The target is a STAS domain-containing protein from Endozoicomonas.

Target sequence: MDYSTYQSNDCHVVELHDDFDSGTVNDIKGYFEGLIEDGAGDVLIDMSEMGEIDSSGVGALVFLYKRLRMNSRNLGLLGVNGQADELLTMLRISQAIKQYESIEEYLGKH

Starting binder sequence: MSRRRLLRALSRERVEELLDRLFDIIYYIENELENGEGDDDEIEEEAEEEAERLMDKESEAEREFLADTFSRFYALIAASRRRRQ

Predicted structure:
Amino acid sequence: MDYSTYQSNDCHVVELHDDFDSGTVNDIKGYFEGLIEDGAGDVLIDMSEMGEIDSSGVGALVFLYKRLRMNSRNLGLLGVNGQADELLTMLRISQAIKQYESIEEYLGKH
Amino acid sequence: MSRRRLLRALSRERVEELLDRLFDIIYYIENELENGEGDDDEIEEEAEEEAERLMDKESEAEREFLADTFSRFYALIAASRRRRQ
């Protein structure tokens, strides 16, 4: 799976560049587990250039969200659009996991 | 009261709590169907039973919200499995 990572103001950003589905999710799971074990800072998943998401991708987001919450850390989603926006809204994920248009919007509220 | 009205009566914070509890079940389903060696029908039956046990501890409005949300996830999982074949 193609993805990029960087840090901004103690926040970890993961930019997805591929479909986020059963064929790709396992490639990034180890990185997500590392973020959880780090024990510090919020995590933002940038979905602006992501392809399609399926139930495996949603499951990975839910897993990350719950594990971070156990340590009072937040998961946010950036640039949700298209098929992903429709799916996450239908599943009510947008009511639990906060969304932002950009990293700048996130930083302005935190 | 209609299902739509009951769902509107729940606060955003309560919705987040209900989704958090439901997410444990969804994570179990995905993990077992993807990585488990069990029978798919048995895994689904166990998940439905666990969801029912979770719902028995909630108010009527909360049960309806959980049941509706669970059915949406279940439909997605079923559709995803068909596409992979």
């Amino acid at each position: 799976m193609d993805y990029s990572t960087y840090q901004s103001n103690d926040c970890h950003v993961v930019e997805l560049h591929d479909d986020f589905d059963s064929g790709t999710v396992n490639d990034i799971k180890g990185y997500f587990e590392g973020l959880i074990e780090d024990g510090a800072g919020d995590v933002l998943i940038d979905m602006s250039e992501m392809g399609e998401i399926d139930s495996s991708g949603v499951g990975a987001l839910v897993f990350l969200y719950k594990r971070l919450r156990m340590n009072s850390r937040n998961l946010g989603l950036l640039g949700v659009n298209g098929q992903a926006d429709e799916l996450l809204t239908m599943l009510r994920i947008s009511q639990a996991i906060k969304q932002y248009e950009s990293i700048e919007e996130y930083l302005g509220k935190h | 009261m209609s299902r739509r009205r009951l769902l509107r009566a729940l606060s955003r914070e309560r919705v987040e709590e209900l989704l958090d509890r439901l997410f444990d079940i969804i994570y179990y389903i995905e993990n077992e169907l993807e990585n488990g060696e069990g029978d798919d029908d048995e895994i689904e039956e166990e998940a439905e039973e666990e969801a029912e046990r979770l719902m028995d501890k909630e108010s009527e409005a909360e049960r309806e919200f959980l049941a509706d949300t669970f059915s949406r996830f279940y439909a997605l999982i079923a559709a995803s499995r068909r596409r992979r074949q």

All structures and binding outcomes here are computed predictions, and none is a measurement.

## Trial 1

The starting binder, the first parent, is changed by Val15His + Leu19Tyr + Asp20Glu + Arg72Trp. On its second helix, Val15 rests against the target's Gln95, Leu19 against Arg92, Gln95 and Ala96, and Asp20 forms a salt bridge with Lys66. On its fourth, Arg72 hydrogen-bonds to the target's Met90 backbone.

Predicted binding is impaired, and the variant cannot be placed reliably on the target. Every side chain grows, so crowding is plausible, but no single change can be blamed.

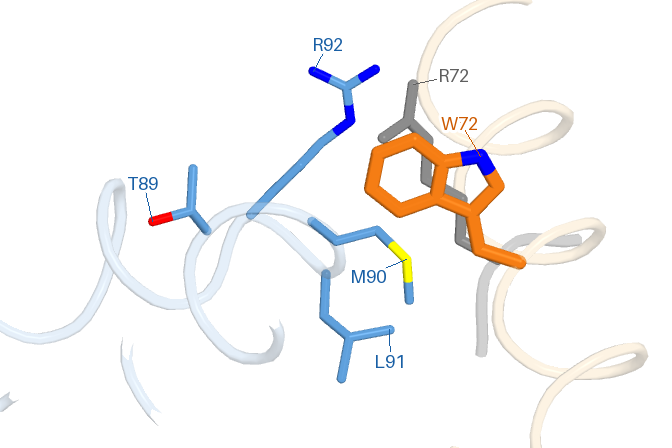
Arg72Trp near the target's Met90, Leu91 and Arg92, with the variant laid onto the parent's pose, the old side chain gray, the new one orange and target residues blue. Here and below, any dashes link polar atoms that lie close in one sampled model; only those that persist from model to model count as bonds in the text.

## Trial 2

The changes are Phe23Gly + Glu30Asp + Arg72Glu + Ser80Gln. The parent's Phe23 sits among the target's Val62, Tyr65, Lys66, Ile93 and Ala96. Glu30 hydrogen-bonds to target Ser55, Arg72 bonds to the Met90 backbone, and Ser80 only grazes Asp54 and Ser55.

Modelled binding gets worse, with no dependable pose. Stripping the ring from a largely nonpolar site is a likely cause, though the other changes may contribute.

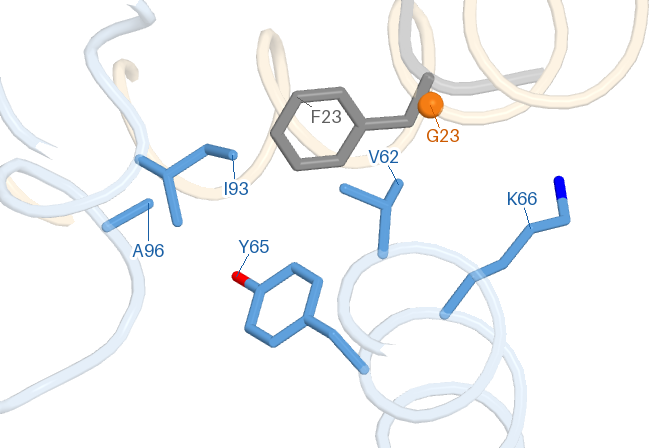
Phe23Gly with the target's Val62, Tyr65, Lys66, Ile93 and Ala96.

## Trial 3

In Glu16Tyr + Phe65Asp, the binder's Glu16 starts out just brushing the target's Arg69, Gln95, Ala96 and Lys98, while its Phe65 lies against target Arg92.

The pair is predicted to disfavor binding, and the complex is too uncertain to read contacts from. Losing an acid near basic residues could matter, as could losing the ring against arginine.

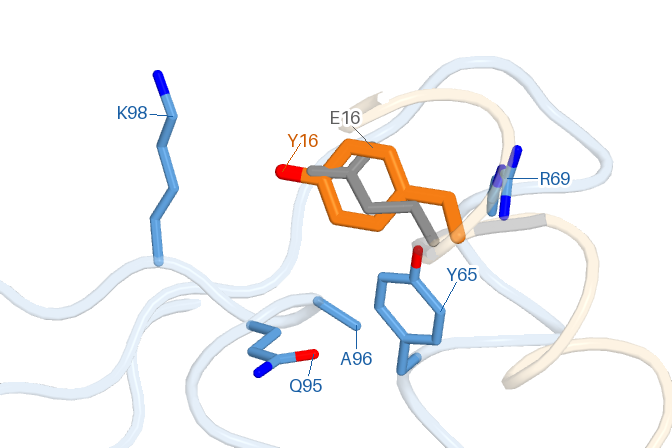
Glu16Tyr near the target's Tyr65, Arg69, Gln95, Ala96 and Lys98.

## Trial 4

Glu30Met replaces a glutamate on the binder's second helix that touches and hydrogen-bonds to the target's Ser55.

Versus the parent, Glu30Met is predicted to bind far better, and it becomes the new parent. Methionine keeps the Ser55 contact and reaches the target's Val58. Elsewhere, binder Arg72 settles against target Met90, and binder Arg84 loses its hydrogen bond to Ser56. A flexible nonpolar chain probably suits this spot because it avoids the cost of partly burying a charge.

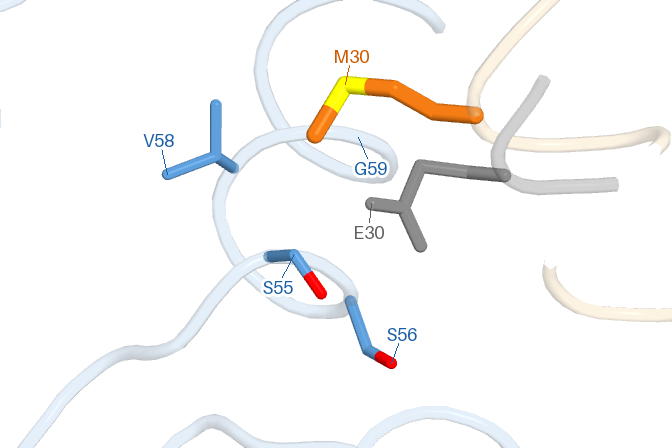
Glu30Met with the target's Ser55, Ser56, Val58 and Gly59.

## Trial 5

Next comes Glu34Asp + Met55Lys. The parent's Glu34 touches and hydrogen-bonds to the target's Ser56, while its Met55, on the third helix, has no lasting target contact.

For this variant, predicted association is disfavored relative to the parent. Asp34 scarcely reaches Ser56, and the binder's Lys55 stays clear of the target. The shorter acid may be responsible, or the lysine may disturb the binder's own fold.

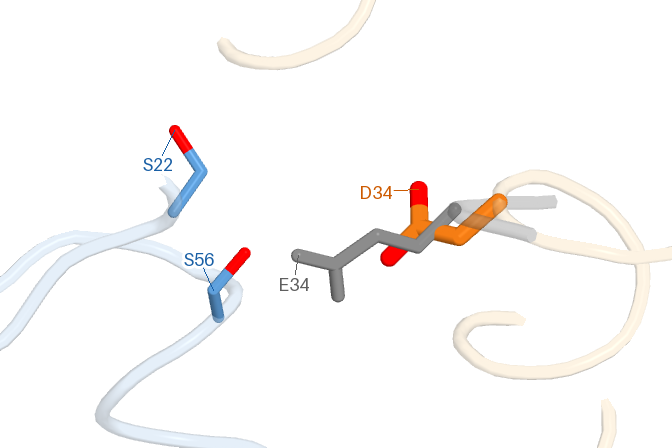
Glu34Asp with the target's Ser22 and Ser56.

## Trial 6

The binder is changed by Tyr27Leu + Glu44Ala. Tyr27 leans on the target's Phe63, and Glu44, on the third helix, lies outside the interface.

What follows for predicted binding is enhancement, and both changes are carried forward. Leu27 contacts the target's Val62 and Lys66 as well as Phe63, while Ala44 engages nothing. Binder Asp20 now touches target Arg69, and Met30 lets go of Val58. A closer nonpolar fit by leucine is the likelier explanation, although it is not tested alone.

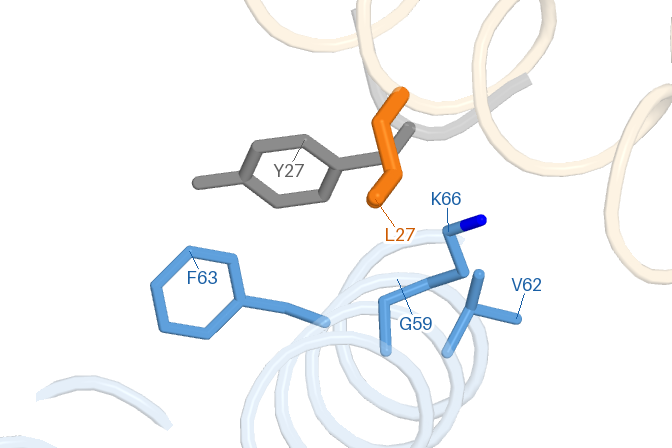
Tyr27Leu with the target's Gly59, Val62, Phe63 and Lys66.

## Trial 7

Phe23Gln acts alone on the binder ring that nestles among the target's Val62, Tyr65, Lys66, Ile93 and Ala96.

Computed binding gets far worse, and no trustworthy pose remains. A polar amide presumably cannot replace the ring's broad hydrophobic surface, which points to Phe23 as an anchor.

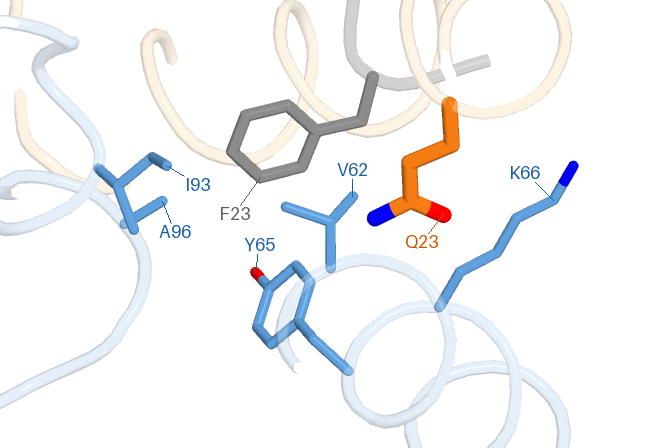
Phe23Gln with the target's Val62, Tyr65, Lys66, Ile93 and Ala96.

## Trial 8

Leu27Gln alters the binder leucine lying across the target's Val62, Phe63 and Lys66.

The change disfavors binding in the prediction. Gln27 retains Val62 and Lys66 but loses Phe63, and binder Asp20 no longer rests on target Arg69. The patch seems to prefer a nonpolar side chain that reaches Phe63.

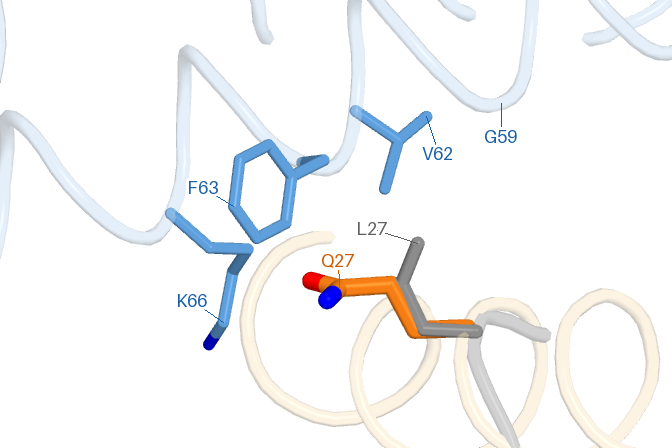
Leu27Gln with the target's Gly59, Val62, Phe63 and Lys66.

## Trial 9

Leu76Ala trims a residue on the binder's fourth helix that touches the target's Ser55, Leu87 and Leu91.

Versus the parent, it is predicted to bind about equally well, and it is not kept. Ala76 retains only Leu91. Binder Phe73 and Asp20 lose their packing against target Ile93 and Arg69 respectively, while Ser80 moves its hydrogen bond from target Ser55 to Asp54. Despite its contacts, leucine's bulk appears dispensable here.

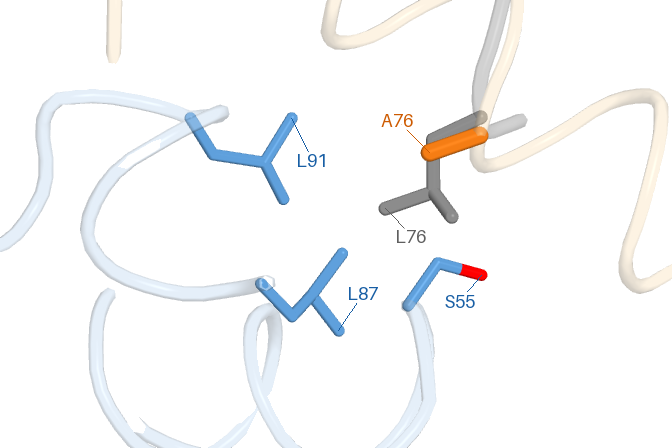
Leu76Ala with the target's Ser55, Leu87 and Leu91.

## Trial 10

The changes are Arg12Glu + Glu16Asp. The parent's Arg12 sits near the like charge of the target's Lys98, and Glu16 lightly touches target Gln95 and Ala96.

Modelled association is disfavored relative to the parent. Glu12 finds no stable partner, and Asp16 forms a salt bridge with the target's Arg69. Both look helpful electrostatically, so the contacts do not explain the result.

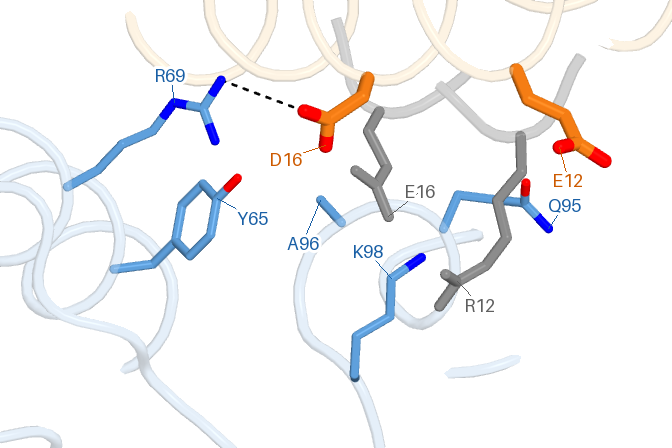
Glu16Asp and Arg12Glu with the target's Tyr65, Arg69, Gln95, Ala96 and Lys98.

## Trial 11

The binder is changed by Ser80Asp, on the fourth helix, where the serine hydrogen-bonds to the target's Ser55.

The predicted effect is enhanced binding, and this variant becomes the parent. Asp80 lies against the target's Asp54 and Ser55, bonding to both the side chain and backbone of Ser55. Binder Phe73 gains contact with target Val58, and Arg84 with Ser22. The carboxylate's hydrogen bonds apparently outweigh repulsion from Asp54.

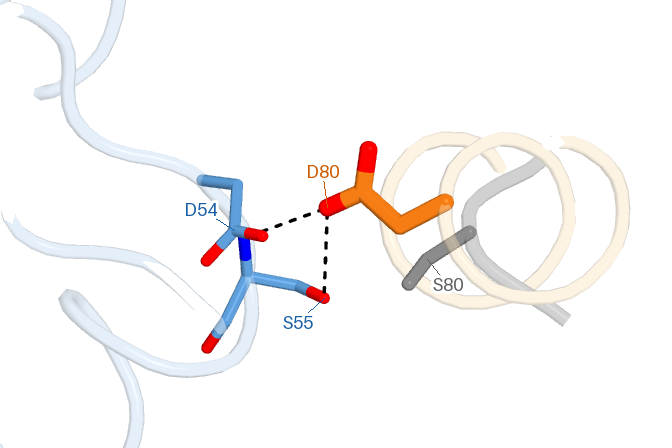
Ser80Asp with the target's Asp54 and Ser55.

## Trial 12

In Phe23Tyr + Met30His, the parent's Phe23 fills the site between the target's Val62, Tyr65, Lys66, Ile93 and Ala96, and Met30 now lies over target Gly59.

Predicted binding gets worse. Tyr23 keeps the same neighbors, while His30 leaves Gly59 for the target's Ser55 and Ser56. Both changes add polarity where nonpolar side chains have done well, and either could account for the decline.

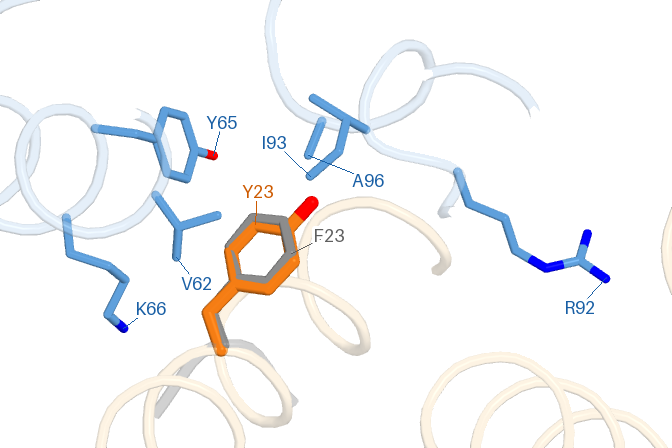
Phe23Tyr with the target's Val62, Tyr65, Lys66, Arg92, Ile93 and Ala96.

## Trial 13

This trial combines Arg12Glu + Ala61Pro + Ala75Thr + Ala78Met, the first on the binder's second helix and the rest on its fourth. None of the old residues holds a steady contact with the target in this parent.

Together they are predicted to favor binding, and all are carried forward. The new residues also stay off the target. Binder Leu19 loses its packing on target Arg92, Thr69 its hydrogen bond to that arginine, and Phe73 its contact with Val58. The contacts leave the gain unexplained, and since Arg12Glu also appears in trial 10's setback, its own effect is unclear.

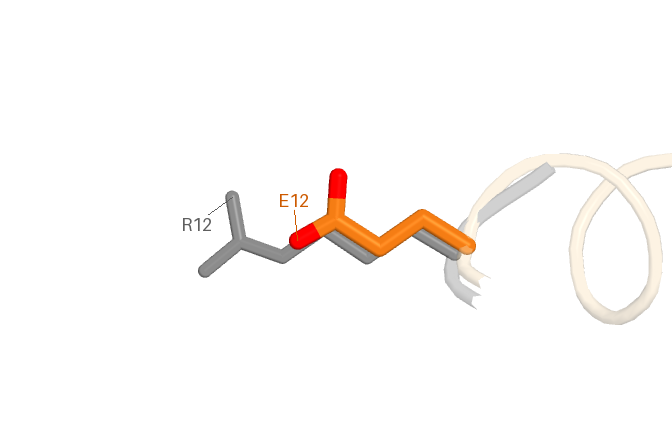
Arg12Glu, with no target residue close enough to draw.

## Trial 14

Glu45Arg reverses a charge on the binder's third helix, at a position with no persistent target contact.

Versus the parent, it is expected to bind about as well, and it is not adopted. Arg45 likewise stays away from the target, which probably explains the tolerance. A salt bridge between binder Glu16 and target Arg69 disappears without evident cost.

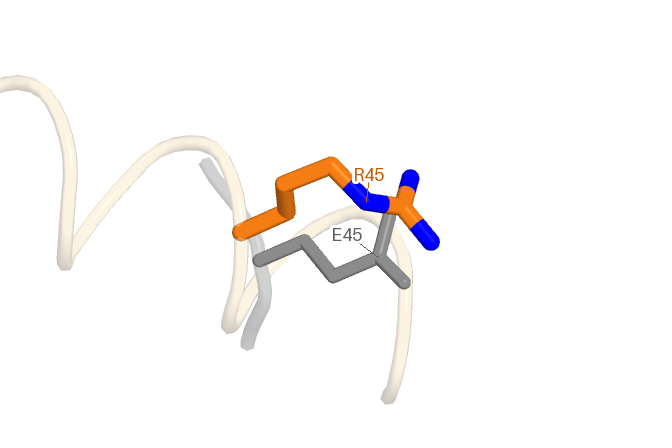
Glu45Arg, with no target residue near enough to show.

## Trial 15

Leu19Ile swaps in an isomer where the binder's leucine rests on the target's Gln95 and Ala96.

Predicted association is disfavored relative to the parent. Ile19 touches the same residues, so the contacts offer no explanation. Branching nearer the backbone may suit the helix or the local fit less well.

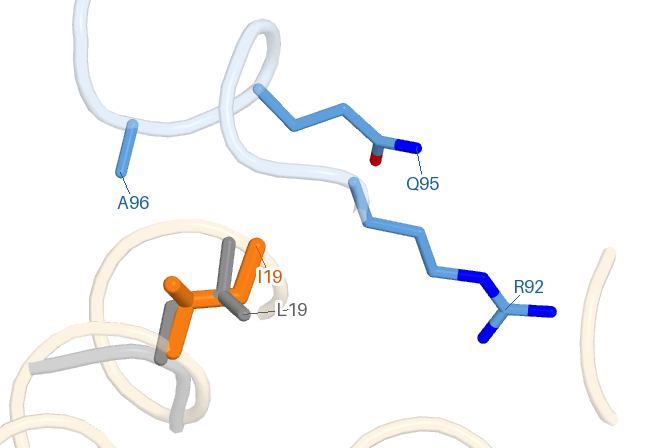
Leu19Ile with the target's Arg92, Gln95 and Ala96.

## Trial 16

The binder is changed by Leu19Phe + Arg72Gln. Leu19 contacts the target's Gln95 and Ala96. Arg72 lies along target Met90 and hydrogen-bonds to its backbone, close to the like charge of Arg92.

What follows is a large impairment of predicted binding. Phe19 trades Gln95 for Arg92, and Gln72 still touches Met90 but loses the hydrogen bond. The binder's Glu12 gains a salt bridge to target Lys98, and its Asp68 and Phe73 pack against Arg92 and Val58 respectively, without making up the difference. The lost backbone bond or the bulkier ring could be responsible.

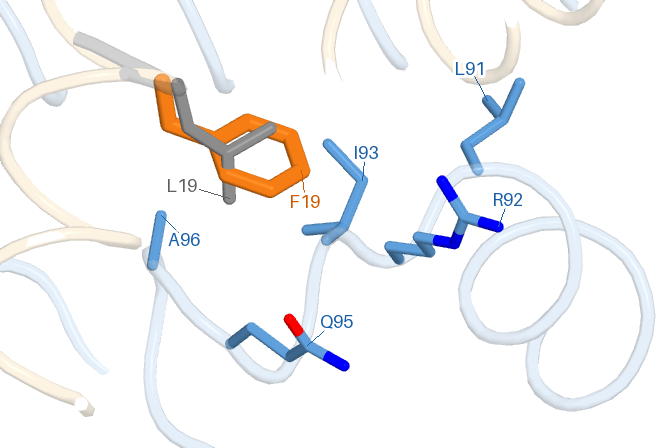
Leu19Phe with the target's Leu91, Arg92, Ile93, Gln95 and Ala96.

## Trial 17

The changes are Asn31Ser + Glu58Tyr + Tyr74Phe + Ala79Gly, located on the binder's second helix, in a loop and, for the last two, on its fourth helix. None of the old residues engages the target consistently.

Computed binding gets better, and the whole set enters the parent. The replacements make no steady target contacts either. An effect on the binder's own shape is possible, but the interface reveals no cause.

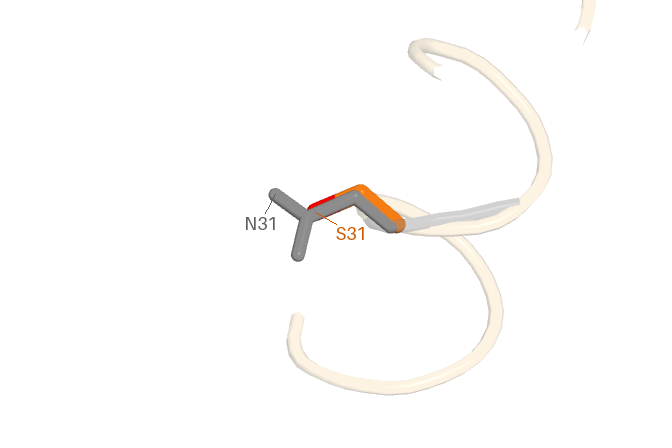
Asn31Ser, with no target residue close enough to appear.

## Trial 18

In Leu19Gln + Met30His + Arg72Leu + Arg84Leu, each old residue touches the target. Leu19 meets its Gln95 and Ala96, Met30 meets Ser55 and Gly59, and Arg72 bonds to the Met90 backbone. Arg84 rests on target Ser22 and forms a salt bridge with Asp54.

The combination is predicted to strongly disfavor binding. Gln19 hydrogen-bonds to the target backbone at Arg92 and Ala96, and His30 does so at Ser55. However, Leu72 keeps only the packing against Met90, Leu84 loses the salt bridge and nearly all contact with Ser22, and binder Asp68 no longer pairs with target Arg92. The new hydrogen bonds seem not to offset these losses, though the individual effects cannot be separated.

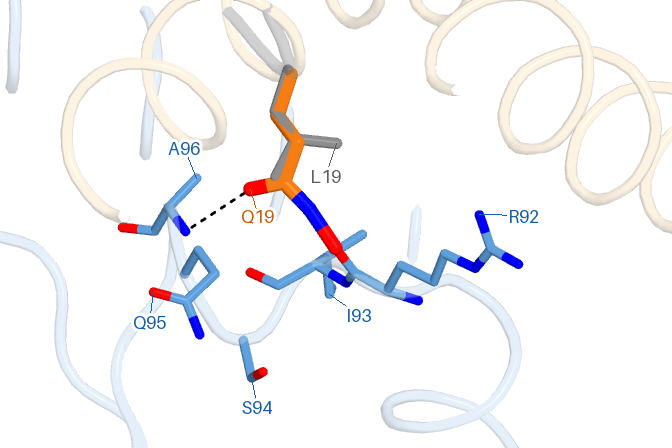
Leu19Gln with the target's Arg92, Ile93, Ser94, Gln95 and Ala96.

## The final design

The best design overall comes from trial 17 and carries the changes from trials 4, 6, 11, 13 and 17. It is predicted to bind far better than the starting binder, with a confidently modelled interface.

Final binder sequence: MSRRRLLRALSEERVEELLDRLFDIILYIMSELENGEGDDDEIAEEAEEEAERLMDKYSEPEREFLADTFSRFFTLIMGDRRRRQ

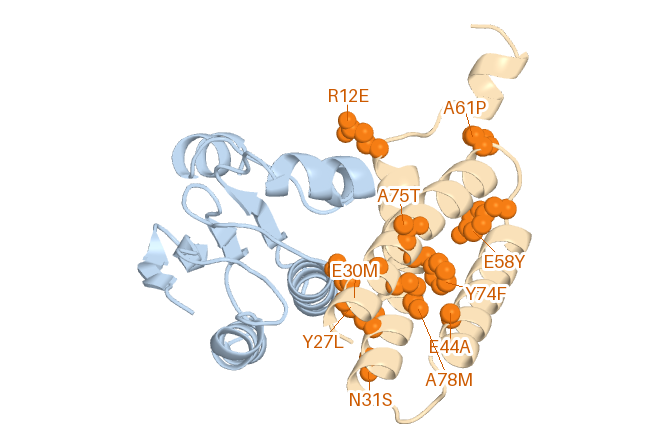
The final complex, with the target pale blue, the binder pale orange and side chains that differ from the start as orange spheres.

## What this target wants

The predictions favor a nonpolar stripe on the binder's second helix. Phe23 anchors it among the target's Val62, Tyr65, Lys66, Ile93 and Ala96. It is flanked by leucine at 19, against target Gln95 and Ala96, and leucine at 27, reaching Phe63. Methionine at 30, beside target Ser55 and Gly59, gives the largest predicted gain. Alongside, the binder's acidic Glu16, Asp20 and Asp24 meet the target's basic Lys66 and Arg69.

On the fourth helix, the predictions favor aspartate at 80 to hydrogen-bond with target Ser55. The best design also keeps Arg72 bonded to the target's Met90 backbone, Arg84 paired with Asp54, Phe65 and Asp68 at Arg92, and Phe73 against Leu91 and Ile93, though none is tested alone. Position 76 tolerates alanine.

The predictions argue against polar side chains at binder positions 23, 27 and 30, and against even isoleucine in place of Leu19. Every variant replacing Arg72 also fares worse, always in company with other changes. Added salt bridges or hydrogen bonds do not guarantee better predicted binding, and some gains come from positions that make no steady contact with the target.